# A nanobody against a Pseudomonas secretin/TonB short N-terminal domain

A phenylalanine stands out at this site, on a strand whose backbone is open to hydrogen bonding, with a helix nearby. The target is a secretin/TonB short N-terminal domain-containing protein from Pseudomonas dryadis, and the binder is a nanobody. Every structure and outcome here comes from prediction, with no binding measured.

Target sequence: MGLAVVLACCCWPALRAQPATASAAVYSFDIPPQPLSSALEQFARQSRREILFTPSLVAGKRSPGVAGTLSAAQALDALLKGCGIVWSTTSADIILLHEQPPPPAPVRARGGGVDGT

Starting nanobody: QVQLVESGGGSVQAGGSLRLSCAASGSISSIRLVGWFRQAPGKEREGVAALLPSHGVTYYANSVKGRFTVSLDNAKNTVYLQMNSLKPEDTALYYCAARTRRGLNFLSPENFDYWGQGTQVTVSA

In silico complex, binder last:
Amino acid sequence: MGLAVVLACCCWPALRAQPATASAAVYSFDIPPQPLSSALEQFARQSRREILFTPSLVAGKRSPGVAGTLSAAQALDALLKGCGIVWSTTSADIILLHEQPPPPAPVRARGGGVDGT
Amino acid sequence: QVQLVESGGGSVQAGGSLRLSCAASGSISSIRLVGWFRQAPGKEREGVAALLPSHGVTYYANSVKGRFTVSLDNAKNTVYLQMNSLKPEDTALYYCAARTRRGLNFLSPENFDYWGQGTQVTVSA
């Protein structure tokens, strides 16, 4: 699904490199509470994921950390708890971080896990 | 080994639009991420938008989301930044940048290997 749209006719964002979902892999995380930017670096290293975000999104924020054997999604939700940041993935397993949108409806996303943007 | 040349900057009034171009040449197949950055006088350079050419995925800083759009013209090896609803706070020198290295993709200046010369955007009230 996602592969067919790579460089098809242009780089339009509407070409959704879709879900090439791997099985739910787990990783060993050991990330203590610390500034969010350094926590995300450790997360990316320990999960071998690419993350895309702006420094201003994470500036001045602290992560509560995460420890244990968890999926990347579970670990990221824990790492971002309380930071006002949501995340999504692409079909290439790249993680995108965004500011949590204002809540117009009573839908509660769990700890920063999100329906993609 | 990658060359980037920006163009399309200029002066507009608030509410106006501009389209910036970033023409890439050289080892363009090695580009993993293209970023648009801006630097206002007295401020640090900040990332505003990014594109992953292989996947067509785009990313926007919160301050420009909904107003700016990144696109790619594969035939011309050119990345565009369409800037709509411009505000005086968008006034800055705009750069495109390319990352060819593997690793973490922070949209911050130290993660990009190649830079254009910059093109000035001035938005008057």

Numbering runs sequentially along each chain, without an antibody scheme. Initially, the nanobody's CDR3 follows the target strand from Glu50 to that phenylalanine, Phe53, while CDR2 reaches the target region from Thr90 to His98. Each mutant is made from, and compared with, the parent: the best nanobody so far.

## p.Gly56Leu

With p.Gly56Leu in CDR2, predicted binding is essentially unchanged. Neither glycine nor leucine keeps steady contact with the target, so the added bulk finds no evident use, although the pose shifts. The parent stays.

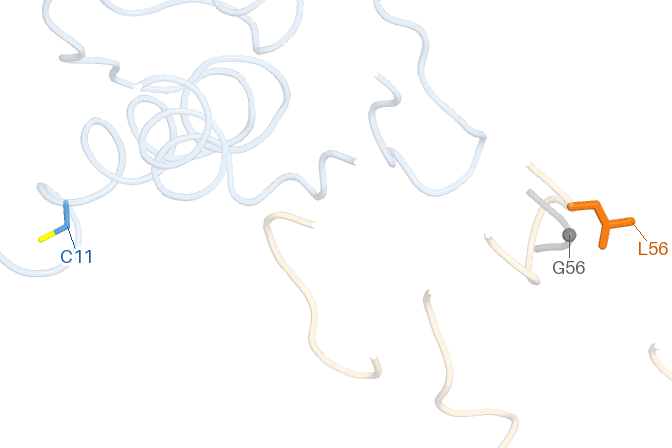
The p.Gly56Leu site with target Cys11, showing the old side chain in gray, the new in orange and target residues in blue. In every panel, a dashed line is a polar contact in that particular model; the text follows the consensus of the predictions, so the two can differ.

## p.Asn105Ser

The CDR3 mutant p.Asn105Ser performs about like the parent in silico. Asparagine hydrogen-bonds to target Glu50 and pairs backbones with target Ile51. The mutant's placement is too uncertain to say what serine preserves, and it is not adopted.

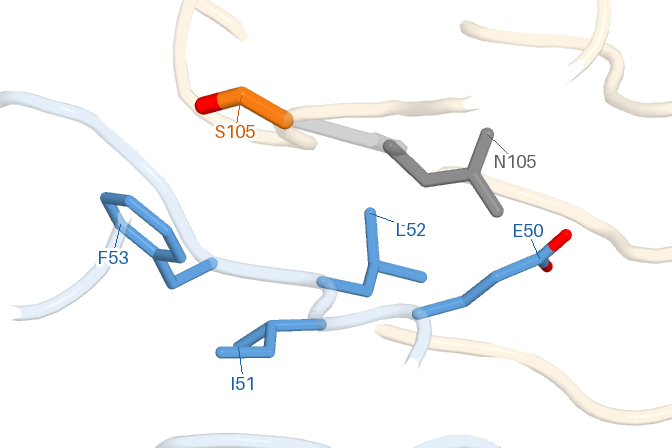
The p.Asn105Ser mutant laid onto the parent's pose, beside target Glu50 through Phe53.

## p.Arg32Tyr and p.Leu104Phe

Combining p.Arg32Tyr with p.Leu104Phe greatly improves the modelled interface. In CDR1, arginine has no stable partner, whereas tyrosine rests against target Glu50 and hydrogen-bonds to it. In CDR3, leucine meets only target Glu41, but phenylalanine also reaches Leu40, Ala44 and Phe53, apparently filling a largely hydrophobic space between helix and strand. Either mutation could contribute, and both enter the parent.

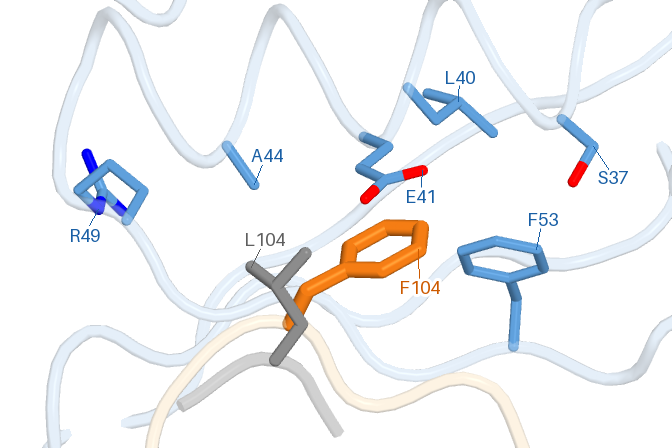
The p.Leu104Phe site among target Leu40, Glu41, Ala44 and Phe53.

## p.Leu107Tyr

In CDR3, p.Leu107Tyr is predicted to impair binding severely. Tyrosine keeps leucine's backbone bond to target Phe53 and its contact with Thr54, and adds packing against Leu52 and Phe53. However, nanobody Phe104 loses target Leu40 and Phe53, and nanobody Tyr32 stops packing against target Glu50. The larger ring may unseat these other contacts, and leucine is retained.

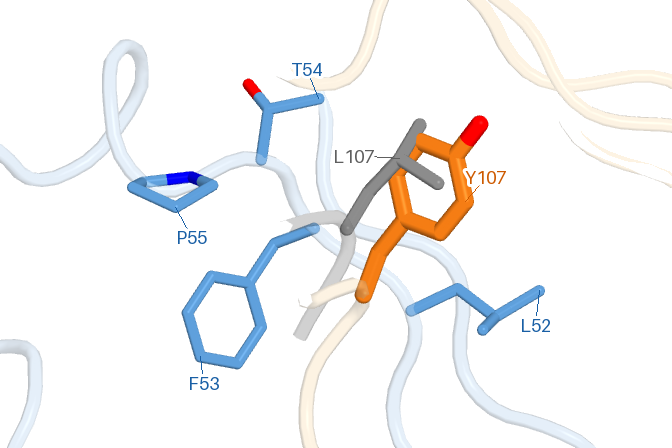
The p.Leu107Tyr site beside target Leu52, Phe53 and Thr54.

## p.Phe106Ile

The modelled interaction gets stronger with p.Phe106Ile. Both CDR3 side chains lie against target Phe53 and Pro55, but nanobody Gly103 and Asn105 now each gain a hydrogen bond to the backbone of target Ile51. Replacing the rigid ring plausibly lets the loop settle closer to the strand. This mutant becomes the parent.

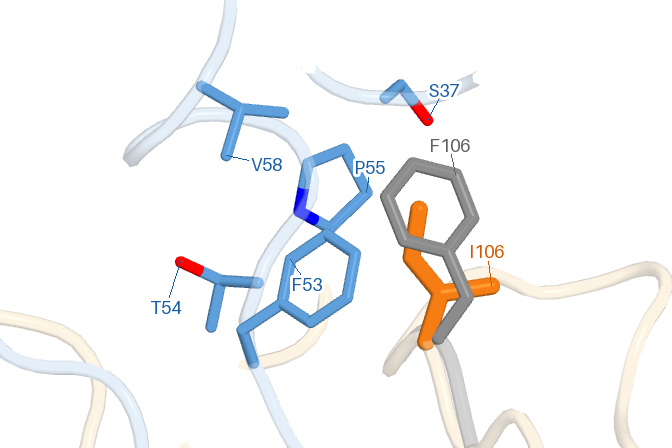
The p.Phe106Ile site near target Phe53 and Pro55.

## p.Ser108Phe

The mutant p.Ser108Phe underperforms by a wide margin in silico. Like serine, phenylalanine contacts only target Pro55, while nanobody Asn105 loses a hydrogen bond to the target's Ile51 backbone. Bulk here may disturb CDR3, though the contacts do not fully explain so large a drop. Serine stays.

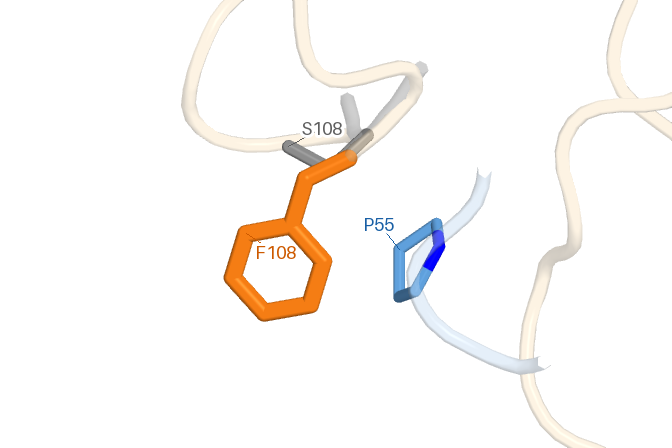
The p.Ser108Phe site next to target Pro55.

## p.Phe104Asn and p.Ile106Lys

Together, p.Phe104Asn and p.Ile106Lys leave the modelled interaction about as strong as before. Asparagine only grazes target Glu41 and Ile51, giving up the ring's broad packing, and the two recently gained bonds to Ile51 disappear. Lysine keeps isoleucine's contacts with target Phe53 and Pro55 and adds a salt bridge to Glu41. That bridge may offset the losses, but the effects cannot be separated. Neither mutation is kept.

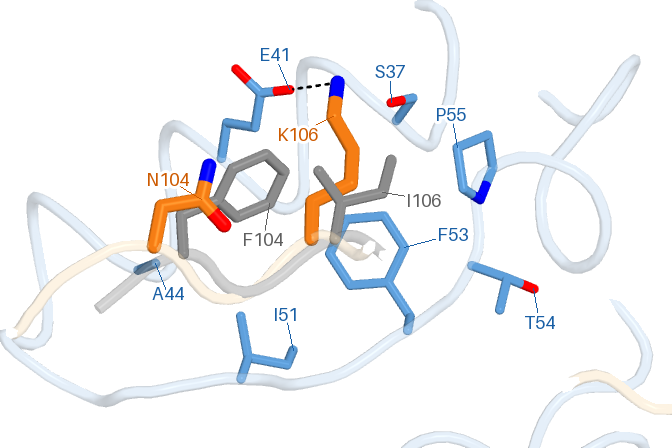
The p.Phe104Asn and p.Ile106Lys sites with target Glu41, Ile51, Phe53 and Pro55.

## p.Gly103Ala

With p.Gly103Ala, the modelled interface deteriorates. Glycine's backbone bond to target Ile51 gives way to a marginal contact with Glu50. Nanobody Arg102 stops packing against target Glu50 and nanobody Asn105 loses a bond to Ile51, despite a new bond from nanobody Lys65 to target His98. The loop probably needs glycine's small size or backbone freedom here, and the parent keeps it.

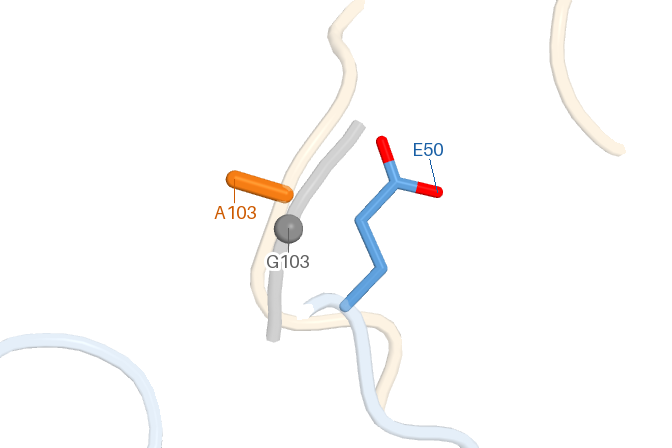
The p.Gly103Ala site beside target Glu50.

## p.Tyr59Phe

Removing a CDR2 hydroxyl through p.Tyr59Phe makes the modelled interaction far weaker. Tyrosine contacts target Leu52, Phe53, Leu96, Leu97 and His98 and hydrogen-bonds to the Leu97 backbone; phenylalanine retains only Leu96. The pose shifts, with CDR3 forming new backbone bonds to target Phe53 but losing one to Ile51, and contacts with target Thr90 and Glu99 lapse. The hydroxyl seems to hold the ring in place, and tyrosine remains.

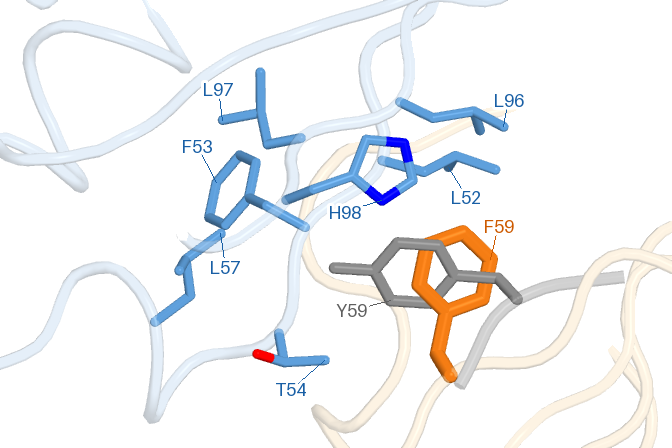
The p.Tyr59Phe site with target Leu52, Phe53, Leu96, Leu97 and His98.

## p.Asn105Leu

The mutation p.Asn105Leu is predicted to improve binding substantially. Leucine gives up asparagine's side-chain bond to target Ile51 but preserves the backbone pairing and the contact with target Leu52, which nanobody Leu107 now joins. Nanobody Asn62 no longer packs against target Glu99. A nonpolar side chain likely covers target Leu52 better than an amide does. Leucine is carried forward.

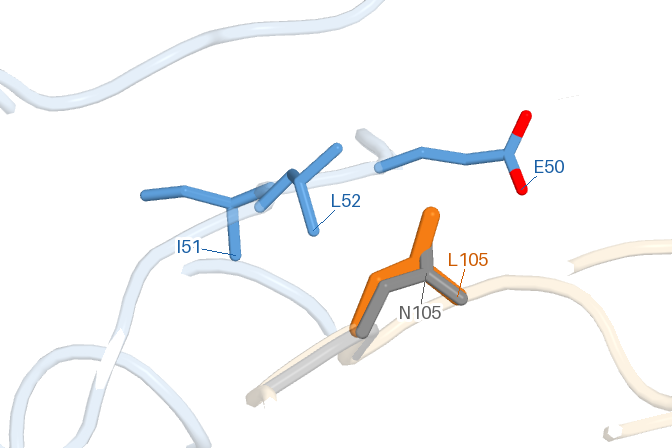
The p.Asn105Leu site along target Glu50, Ile51 and Leu52.

## p.Arg102Met and p.Leu105Lys

Pairing p.Arg102Met with p.Leu105Lys in CDR3 makes the modelled interface deteriorate sharply. Methionine hardly reaches target Glu50, where arginine packs and forms a salt bridge. Lysine supplies its own bridge to Glu50, but both it and nanobody Leu107 are out of contact with target Leu52. Nanobody Gly103 also loses its bonds to target Glu50 and Ile51. Moving the charge appears to cost packing and backbone pairing, though neither mutation can be blamed alone. The parent stands.

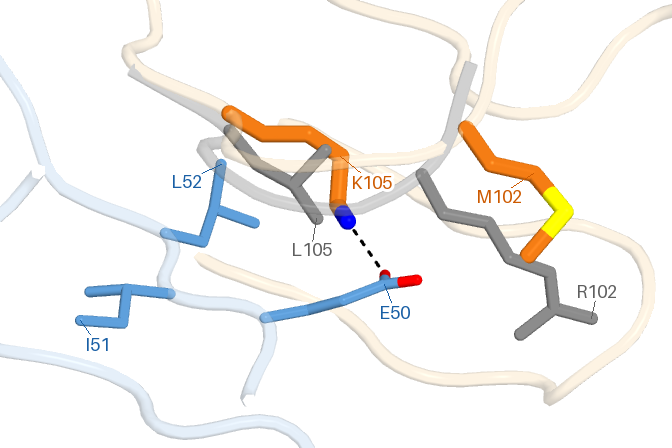
The p.Arg102Met and p.Leu105Lys sites with target Glu50, Ile51 and Leu52.

## p.Val57Thr and p.Leu105Trp

The mutant carrying p.Val57Thr and p.Leu105Trp underperforms in silico. In CDR2, the more polar threonine keeps valine's contact with target Thr90 but loses Leu96. Tryptophan spreads beyond target Leu52 to Glu50 and Ile94, while nanobody Tyr32, Gly103 and Leu107 each lose a contact. Added polarity, crowding or both may be responsible, and the pair is discarded.

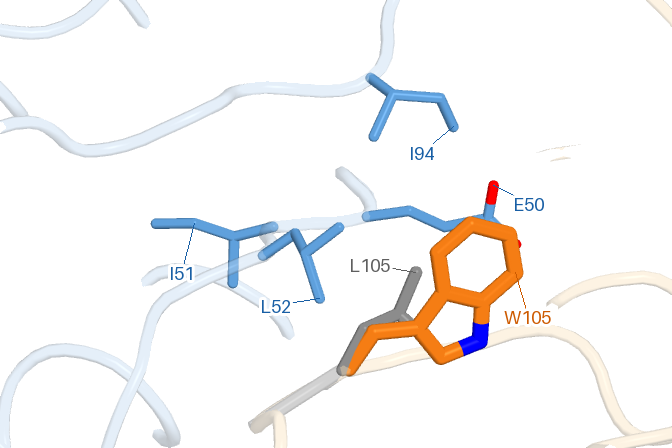
The p.Leu105Trp site with target Glu50, Ile51, Leu52 and Ile94.

## p.Phe104Gly

On its own, p.Phe104Gly is predicted to impair binding. The ring's contacts with target Leu40, Glu41, Ala44, Ile51 and Phe53 all vanish, as do the backbone bonds from nanobody Gly103 and Leu105 to Ile51. Scattered new contacts do not compensate, suggesting that the ring also steadies the loop. Phenylalanine stays.

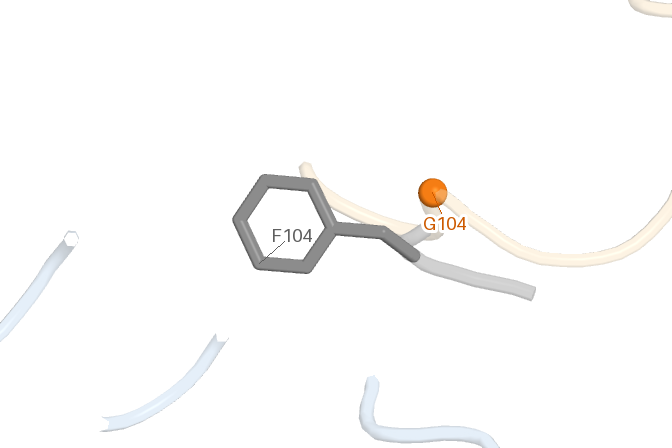
The p.Phe104Gly site with the parent laid onto the new pose, and no target residue close enough to draw.

## p.Phe104Leu

Restoring the starting residue with p.Phe104Leu weakens the modelled interaction. Of the ring's partners, leucine reaches only target Glu41 and Phe53. Nanobody Gly103 loses its bond to target Ile51, and nanobody Leu107 leaves target Leu52. This isolates a benefit of phenylalanine in the present background, probably from filling the space more fully, so it is retained.

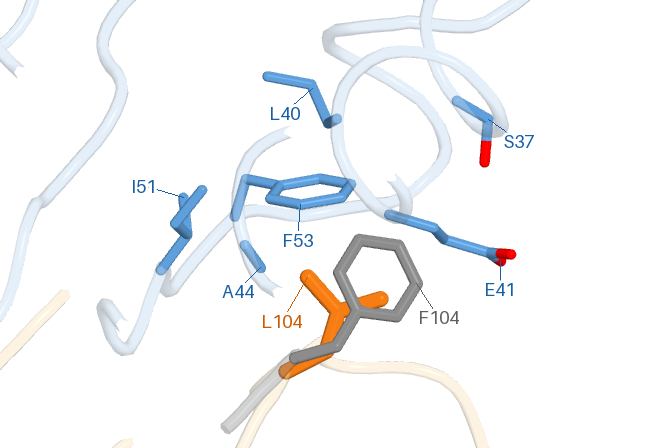
The p.Phe104Leu site among target Leu40, Glu41, Ala44, Ile51 and Phe53.

## p.Ile106Met

Predicted binding holds steady with p.Ile106Met. Methionine covers target Phe53 and Pro55 as isoleucine does, and nanobody Leu52 gains contact with target Ile94. Either nonaromatic side chain seems to suit this surface, and the parent keeps isoleucine.

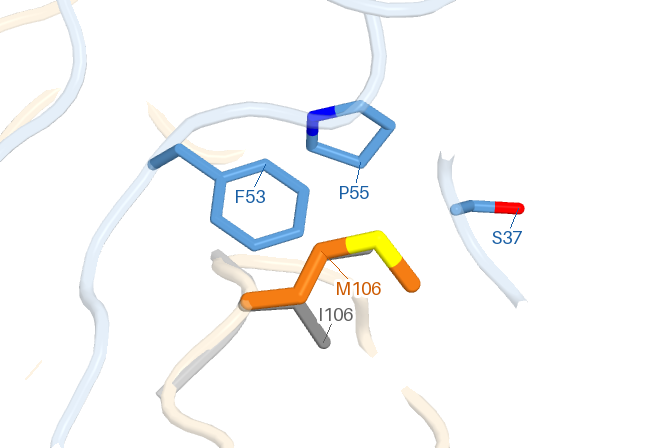
The p.Ile106Met site near target Phe53 and Pro55.

## The resulting nanobody

The best design carries p.Arg32Tyr, p.Leu104Phe, p.Asn105Leu and p.Phe106Ile. It far outperforms the starting nanobody in silico, and its interface is predicted with confidence.

Final nanobody: QVQLVESGGGSVQAGGSLRLSCAASGSISSIYLVGWFRQAPGKEREGVAALLPSHGVTYYANSVKGRFTVSLDNAKNTVYLQMNSLKPEDTALYYCAARTRRGFLILSPENFDYWGQGTQVTVSA

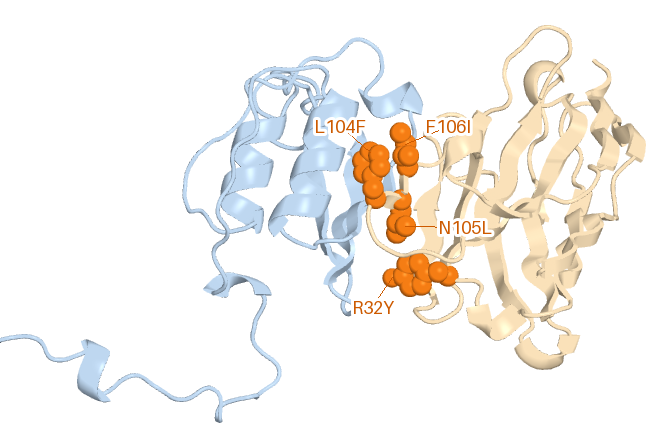
The whole final complex, with the target pale blue, the nanobody pale orange and side chains that differ from the start as orange spheres.

## What the target wants from a binder

The predictions favor a CDR3 that pairs backbones with target Ile51 and Phe53, through nanobody Gly103, Leu105 and Leu107. Around that pairing, they favor phenylalanine at nanobody position 104 between helix and strand, leucines at 105 and 107 over target Leu52, and isoleucine or methionine at 106 against target Phe53 and Pro55.

Polar groups appear most useful where they have defined partners. Nanobody Tyr59 needs its hydroxyl for the target's Leu97 backbone. Nanobody Tyr32 and Arg102 engage target Glu50, and nanobody Val57 covers target Leu96, although these positions are tested only in paired mutations.

The predictions disfavor a side chain at nanobody position 103, shrinking 104 alone, and aromatic bulk at 107 or 108. Lysine and tryptophan at 105 are suspect, with the same caveat about paired mutations. Extra contacts at one position offer little when they pull the rest of the loop out of place.